Editing an antibody Fv against Synechococcus ClpS

A glutamine on a helix, met by both antibody chains at once, was the landmark of this methionine-rich site on the ATP-dependent Clp protease adapter protein ClpS from Synechococcus sp. Every structure and outcome here was predicted by a model, and none came from an experiment.

Target sequence: MAVETIQKPETTTKRKIAPRYRVLLHNDDFNPMEYVVMVLMQTVPSLTQPQAVDIMMEAHTNGTGLVITCDIEPAEFYCEQLKSHGLEQQH

Starting Fv: VH: QVQLVQSGAEVKKPGASVKVSCKGSGYTYTYGFIHWVRQAPGQRLEWIGEIFDYTGVARYNQKFKGRVTLTVDISASTAYMELSSLRSEDTAVYYCARLKVDPLTLDIWGQGTLVTVSS VL: DVVMTQSPLSLPVTPGEPASISCRSSQSLLYSKGNNLLNWYLQKPGQSPQLLIYGASNRASGVPDRFSGSGSGTDFTLKISRVEAEDVGVYYCMQTLEFPWTFGQGTKVEIK

Structure prediction before any mutation:
């Protein structure tokens, strides 16, 4: 069970916007909800606690939750950090 | 049955420090947030900060700007709040409380610890 | 910081009569999917705070149905349909939108 990084550029425009990537969290029956919330907040500093709770609950109820959309380097970093804490990802 | 049990009342002089403990009873600390809140006499409740028990990662109300330190001894299921450079305005009842994340609430509170700062 | 403002600050009531407490926030507490990040606590004399209402309008477990919460955005109300002697204490609203979490001043409900 794992955190999935989906490399889906949102939009490329003639305004020179870099491709955007989604970091996804998948449902996890092993980790307590509080731990998931803590890891999200620690790994992705821009997340507030209500946002981390929403992401965790979205993953719990719908199977996946969108953590963040960002540039590839931060996306890869967040994905690696989430995996290192044992959070579920999709393959 | 699940409780948070706090250490007893303290009387301190200005400039001293105080360390309040908060022990889980009927459960052990495993993957939870502990929050700290205080209440000066006749004043509103005031949030101090939170700590995640397993990692010790803490967040603080900036009002306390480096005077407060939150820690956890996970093996003893005990959280601590230390407040330094005490002032008379710090006279308050200090509470610990457990966070529930869905819904986001403080669902279990300790009994409170009175800290009196007087010359 | 989000400023929480309660009124009245003191509310003497006759038992059996209704009571109403207002809470206003300096920022909207309406969050995703219509959820308001506002909780109500009661602190009875000599006790720790206890949760009454979460999400502006949801009663916590074991809370009598004479307590109800309403409002959205920046304006919230707690109502007690018929005040009983055991309802005496200080009522606080609290926001969980952002740190630091902040409380209203409290409304002291007491029997006339």
């Amino acid at each position: 069970m794992a955190v999935e990084t989906i490399q889906k550029p949102e939009t490329t425009t003639k305004r020179k916007i870099a491709p955007r990537y989604r970091v996804l969290l998948h449902n996890d029956d092993f980790n307590p909800m509080e731990y998931v919330v803590m890891v999200l907040m620690q790994t992705v500093p821009s997340l507030t606690q209500p946002q981390a709770v929403d992401i965790m609950m979205e993953a719990h109820t719908n199977g996946t939750g969108l953590v963040i959309t960002c540039d590839i380097e931060p996306a890869e970093f967040y994905c690696e950090q989430l995996k290192s804490h044992g959070l579920e990802q999709q393959h | 049955q699940v409780q948070l049990v706090q250490s007893g009342a303290e009387v301190k002089k200005p400039g001293a420090s105080v360390k309040v403990s908060c022990k889980g009873s009927g459960y052990t600390y495993t993957y939870g947030f502990i929050h700290w809140v205080r209440q000066a006499p006749g004043q509103r409740l005031e949030w101090i900060g939170e700590i995640f028990d397993y990692t010790g990662v803490a967040r603080y109300n900036q009002k306390f700007k480096g005077r407060v330190t939150l820690t956890v001894d996970i093996s003893a299921s005990t959280a601590y709040m230390e407040l330094s450079s005490l002032r008379s305005e710090d006279t308050a009842v200090y509470y610990c409380a457990r966070l529930k994340v869905d819904p986001l609430t403080l669902d279990i509170w300790g009994q409170g610890t009175l800290v009196t700062v007087s010359s | 910081d989000v400023v929480m403002t309660q009124s009245p600050l003191s509310l003497p009531v006759t038992p059996g009569e209704p009571a109403s407490i207002s809470c206003r926030s300096s920022q909207s507490l309406l969050y995703s999917k219509g959820n308001n990040l506002l909780n109500w606590y009661l602190q009875k004399p000599g006790q720790s705070p206890q949760l009454l209402i979460y999400g502006a309008s949801n009663r916590a477990s074991g809370v009598p149905d004479r307590f109800s919460g309403s409002g959205s955005g920046t304006d919230f109300t707690l109502k007690i349909s018929r005040v009983e002697a055991e309802d005496v204490g200080v009522y606080y609203c609290m926001q969980t939108l952002e740190f630091p979490w902040t409380f209203g001043q409290g409304t002291k409900v007491e029997i006339k």

Numbering is sequential along each chain, and heavy-chain and light-chain residues belong to the binder. The glutamine, target Q49, began hydrogen-bonded to heavy-chain E50 and flanked by heavy-chain L104 and light-chain F99.

1. Light-chain W101K replaced a CDR-L3 tryptophan that only grazed target Q49. Introducing it left predicted affinity about unchanged, so the starting design stayed. The lysine hydrogen-bonded to Q49, and light-chain K33 gained a salt bridge with target D54. The cost of partly burying a charge may have offset those gains.

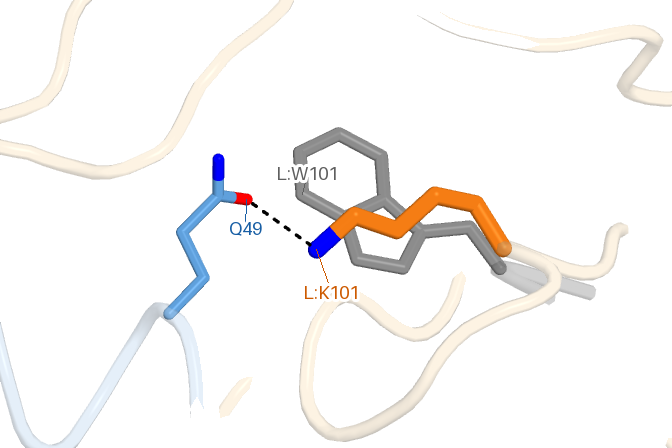
Light-chain W101K beside target Q49, with the old side chain gray, the new one orange and target residues blue. The close-ups each come from a single predicted structure, whose polar contacts are dashed; the text counts only contacts that most of the models share.

2. Heavy-chain R59I changed a CDR-H2 arginine that rested against target M41. Following this edit, the binder was expected to bind about as tightly as before, and arginine was retained. Isoleucine hardly reached M41, suggesting that close packing from this position mattered little.

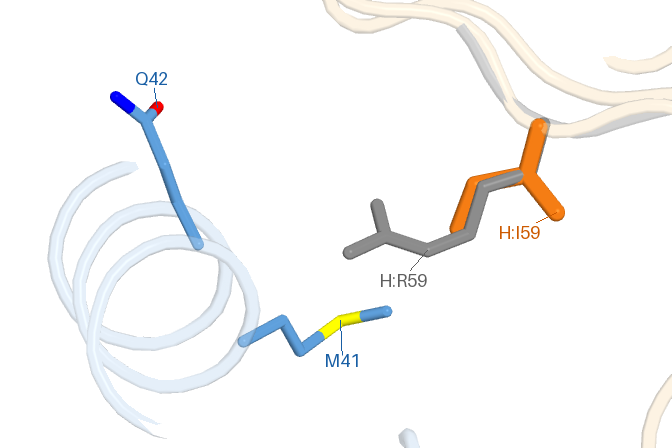
Heavy-chain R59I with target M41 and Q42.

3. Heavy-chain L104D swapped the CDR-H3 leucine lying against target Q49 and P50 for aspartate. In predicted binding, it made the binder far inferior to the best design so far, and it was dropped. The model could not place the binder reliably, so no new contacts could be trusted. Probably a charge was poorly tolerated where a nonpolar side chain had covered the proline ring.

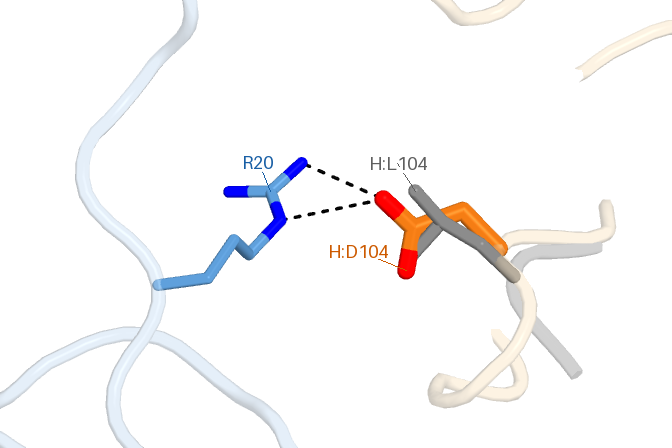
Heavy-chain L104D with target R20, the old binder overlaid on the new pose.

4. Light-chain W101Y put tyrosine in place of the tryptophan that skimmed target Q49. The variant's computed affinity came out ahead, and the edit was carried forward. Tyrosine hydrogen-bonded to Q49, while light-chain F99 gained contact with target M41. Since lysine had also bonded to Q49 without benefit, the advantage likely came from offering that bond on a neutral ring smaller than tryptophan's.

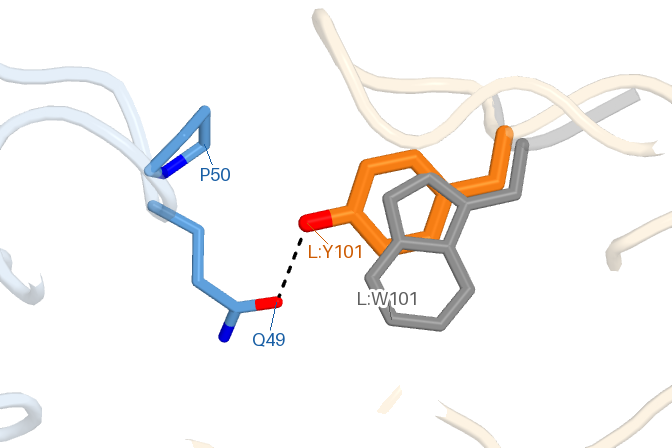
Light-chain W101Y with target Q49 and P50.

5. Light-chain T96M lengthened a CDR-L3 residue at the fringe of target P50. This form gripped the target about as tightly in the model and was set aside. Methionine remained just as marginal to P50, so its extra length apparently found nothing useful to fill.

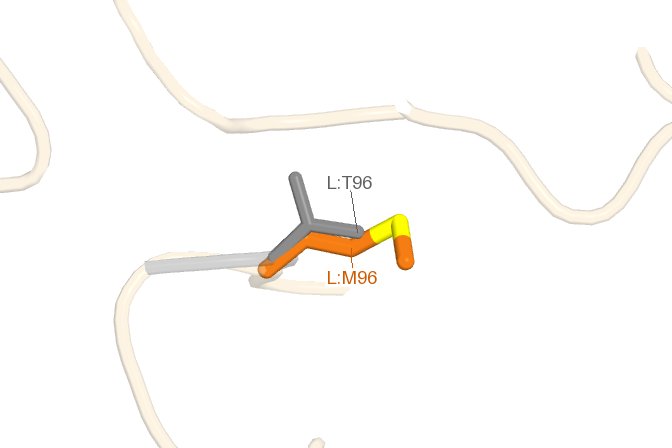
Light-chain T96M, with no target residue near enough to draw.

6. Heavy-chain Y31N shrank a CDR-H1 residue that contacted target P32 and Y35. Predicted binding improved slightly over the best design so far, and the edit was kept. Asparagine touched the same residues, so the ring seemed dispensable, but the contacts did not explain the gain.

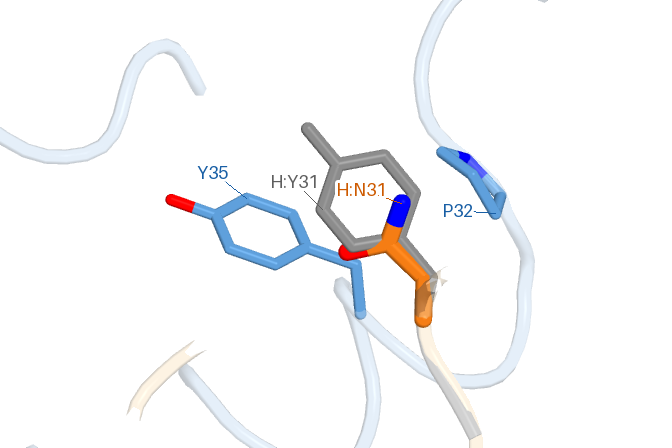
Heavy-chain Y31N with target P32 and Y35.

7. Heavy-chain V101L enlarged a CDR-H3 valine nestled against target M33, E34 and V37. Introducing it made no clear difference to predicted affinity, and valine stayed. Leucine traded V37 for target V53, while heavy-chain N31 lost target P32 and Y35. The added bulk seemed merely to redistribute the packing.

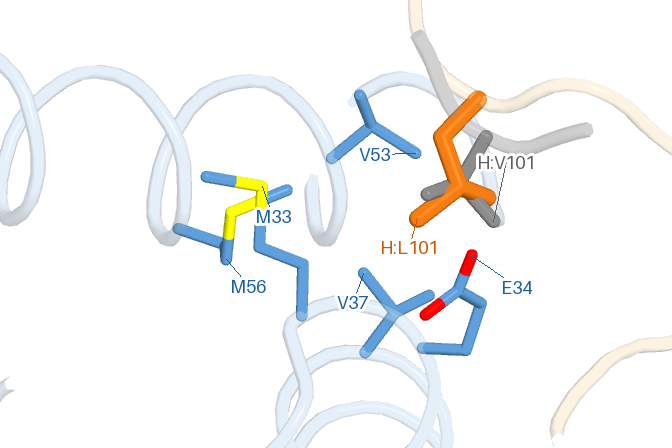
Heavy-chain V101L with target M33, E34, V37, V53 and M56.

8. Heavy-chain D53P altered a CDR-H2 aspartate with no consistent target contact. Afterward the binder was expected to bind about as tightly as before, so the edit was not kept. Proline also stayed off the target. A new salt bridge from heavy-chain K100 to target E34 came with the loss of the hydrogen bond from heavy-chain R59 to the target M41 backbone, among other shifts that may have cancelled out.

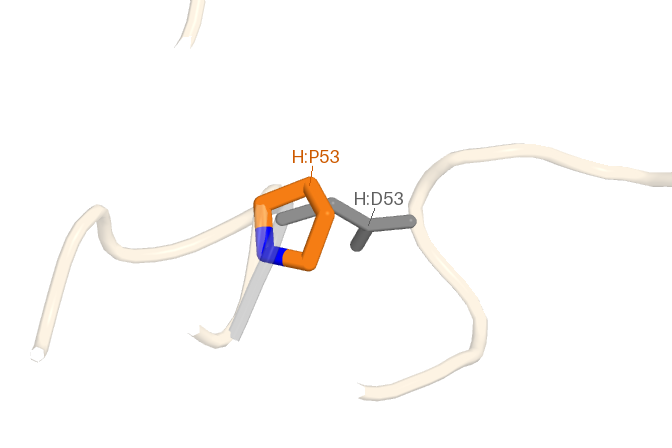
Heavy-chain D53P, with no target residue near enough to draw.

9. Heavy-chain F33Y added a hydroxyl to the CDR-H1 ring covering target E34, V37 and M38. In modelled binding it left the binder on par with the best design so far, and phenylalanine stayed. Tyrosine held only M38, though a new contact between heavy-chain V57 and target Q42 perhaps compensated.

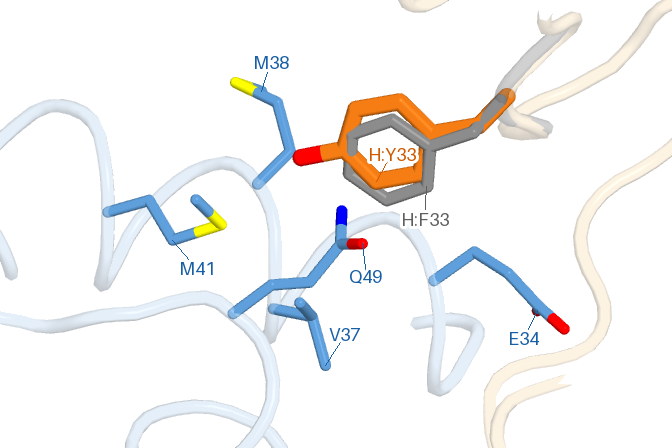
Heavy-chain F33Y with target E34, V37, M38, M41 and Q49.

10. Heavy-chain Y54G removed a CDR-H2 side chain that brushed target Y35. The variant's predicted affinity came out about even, and it was not adopted. Glycine made no lasting contact, and heavy-chain N31 lost Y35 while packing appeared elsewhere. The ring evidently contributed little overall.

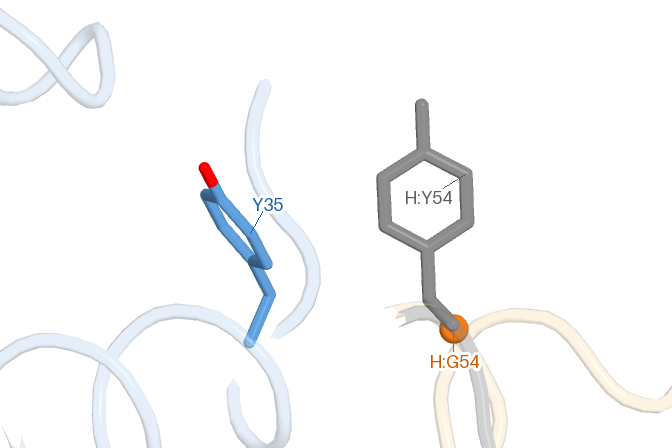
Heavy-chain Y54G with target Y35.

11. Heavy-chain F52L replaced the CDR-H2 phenylalanine spanning target E34, Y35 and M38. This form was predicted to grip the target less tightly and was discarded. Leucine retained only M38, and heavy-chain R59 lost its hold on target M41. Despite a new hydrogen bond from heavy-chain T55 to target Q42, a smaller aliphatic group apparently could not replace a flat ring across this helix.

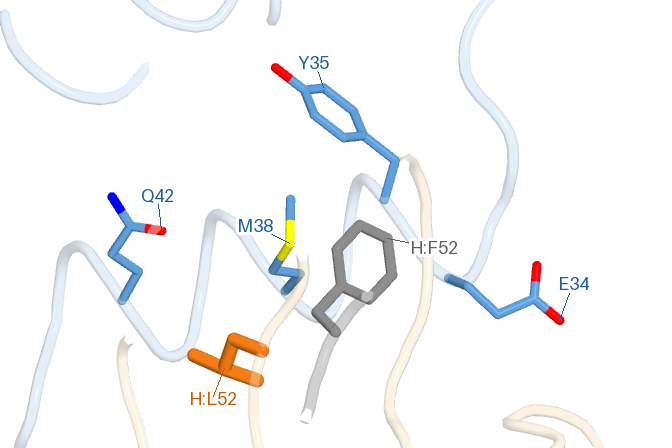
Heavy-chain F52L with target E34, Y35, M38 and Q42.

12. Heavy-chain V57L extended a CDR-H2 valine just within reach of target M38 and Q42. Computed binding held steady, so valine remained. Leucine settled against both residues, but heavy-chain N31 lost packing with target P32 and heavy-chain R59 with target M41, plausibly an even trade.

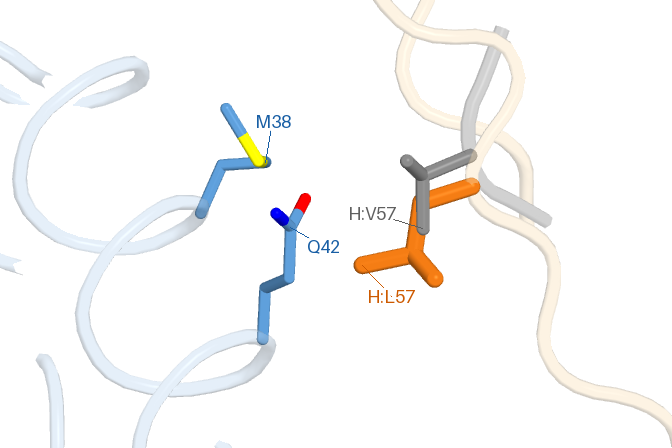
Heavy-chain V57L with target M38 and Q42.

13. Heavy-chain F52I put isoleucine in place of the ring over target E34, Y35 and M38. Introducing it sharply decreased predicted affinity, and phenylalanine stayed. Like leucine, it kept only M38, and heavy-chain N31 also came away from target P32 and Y35. Both substitutions pointed to a need for the ring's breadth, and branching next to the backbone may have made isoleucine the poorer fit.

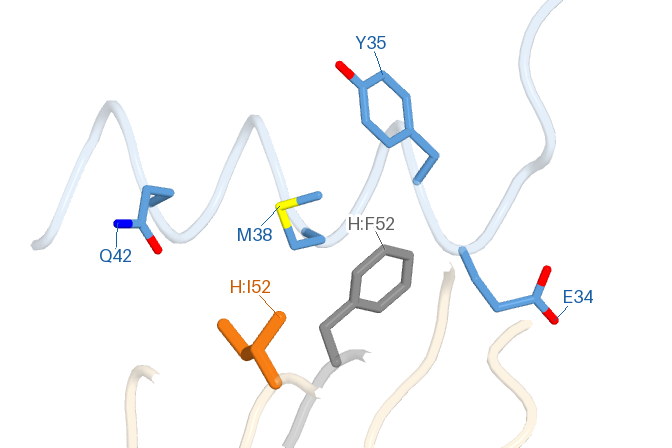
Heavy-chain F52I with target E34, Y35, M38 and Q42.

14. Heavy-chain N31D gave a negative charge to the CDR-H1 position touching target P32 and Y35. Following this edit, the binder was expected to bind about as tightly as the best design so far, which kept asparagine. Aspartate made the same contacts, suggesting a spot exposed enough to tolerate charge.

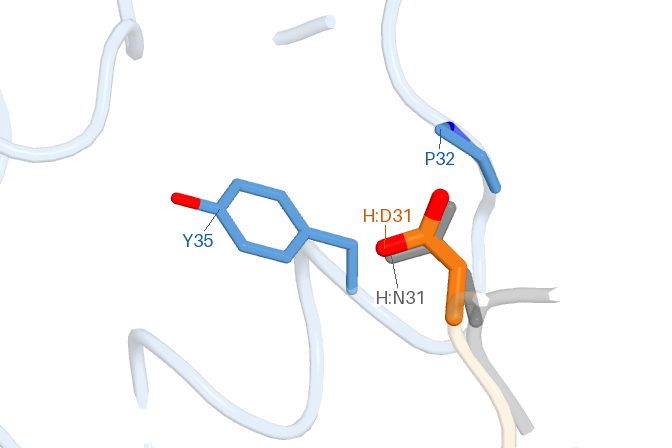
Heavy-chain N31D with target P32 and Y35.

15. Heavy-chain R59F replaced the arginine that now both leaned on target M41 and hydrogen-bonded to its backbone. In predicted binding the result was on par with the best design so far, and arginine stayed. Phenylalanine preserved the packing without the bond, and heavy-chain V57 gained target M38 and Q42. As with isoleucine, the position appeared permissive.

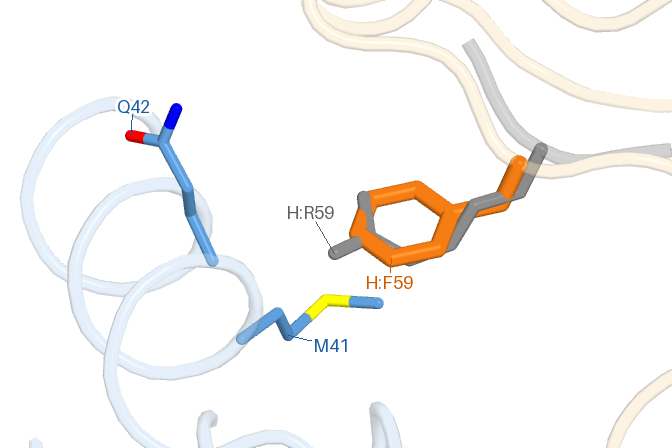
Heavy-chain R59F with target M41 and Q42.

16. Light-chain L37M exchanged a CDR-L1 leucine that sat against target P50. The variant's modelled affinity came out level, and leucine was retained. Methionine met P50 too, so either nonpolar side chain seemed adequate beside the proline.

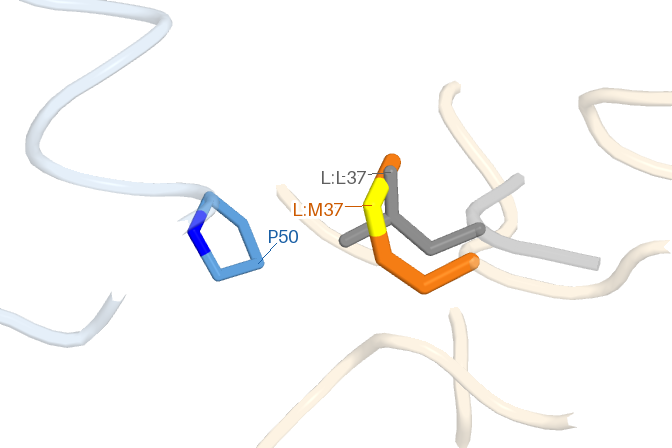
Light-chain L37M with target P50.

17. Light-chain Y31F removed the hydroxyl from a CDR-L1 tyrosine that lay across target P50, Q51 and D54 and hydrogen-bonded to the Q51 backbone. This form was predicted to grip slightly more tightly and was kept. Phenylalanine preserved the packing and gave up the bond, which perhaps had not repaid the cost of stripping water from the hydroxyl.

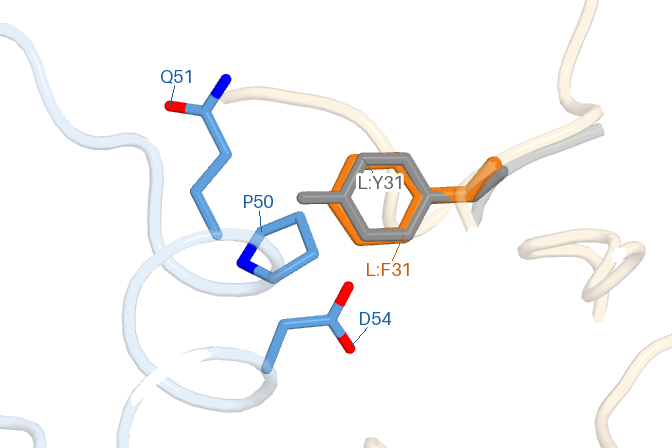
Light-chain Y31F with target P50, Q51 and D54.

The best design overall combined light-chain W101Y, heavy-chain Y31N and light-chain Y31F. Its predicted binding was far better than that of the starting design, with moderate confidence in the modelled interface.

Final Fv: VH: QVQLVQSGAEVKKPGASVKVSCKGSGYTYTNGFIHWVRQAPGQRLEWIGEIFDYTGVARYNQKFKGRVTLTVDISASTAYMELSSLRSEDTAVYYCARLKVDPLTLDIWGQGTLVTVSS VL: DVVMTQSPLSLPVTPGEPASISCRSSQSLLFSKGNNLLNWYLQKPGQSPQLLIYGASNRASGVPDRFSGSGSGTDFTLKISRVEAEDVGVYYCMQTLEFPYTFGQGTKVEIK

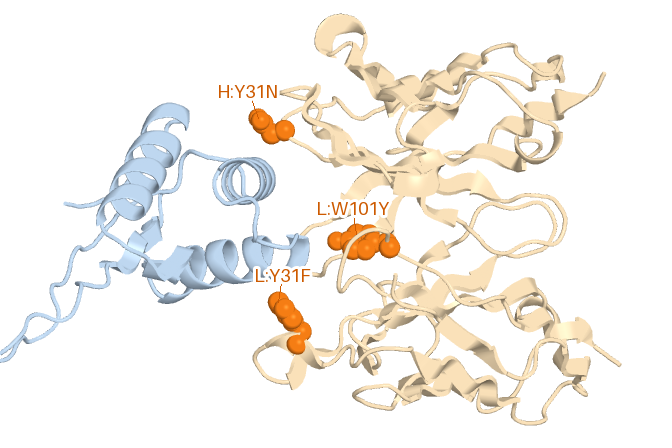
The whole final complex, with the target pale blue, the binder pale orange and side chains that differ from the start as orange spheres.

Around target Q49 and P50, the predictions favored nonpolar packing with a neutral hydrogen-bonding ring nearby: leucine at heavy-chain 104, tyrosine at light-chain 101 and, by a small margin, phenylalanine at light-chain 31. Leucine or methionine served at light-chain 37. Heavy-chain E50 and light-chain F99 also met Q49, heavy-chain D102 touched target M57, and light-chain S32 bonded to target D54, but their importance went untested.

Along the target helix bearing E34, Y35 and M38, the predictions favored an aromatic ring at heavy-chain 52, with phenylalanine or tyrosine at heavy-chain 33 and a slight preference for a small polar residue at heavy-chain 31. Heavy-chain 53, 54, 57, 59 and 101 tolerated the edits tried, and added contacts alone did not ensure better predicted binding. The changes to avoid were aspartate at heavy-chain 104 and a branched aliphatic side chain in place of heavy-chain F52.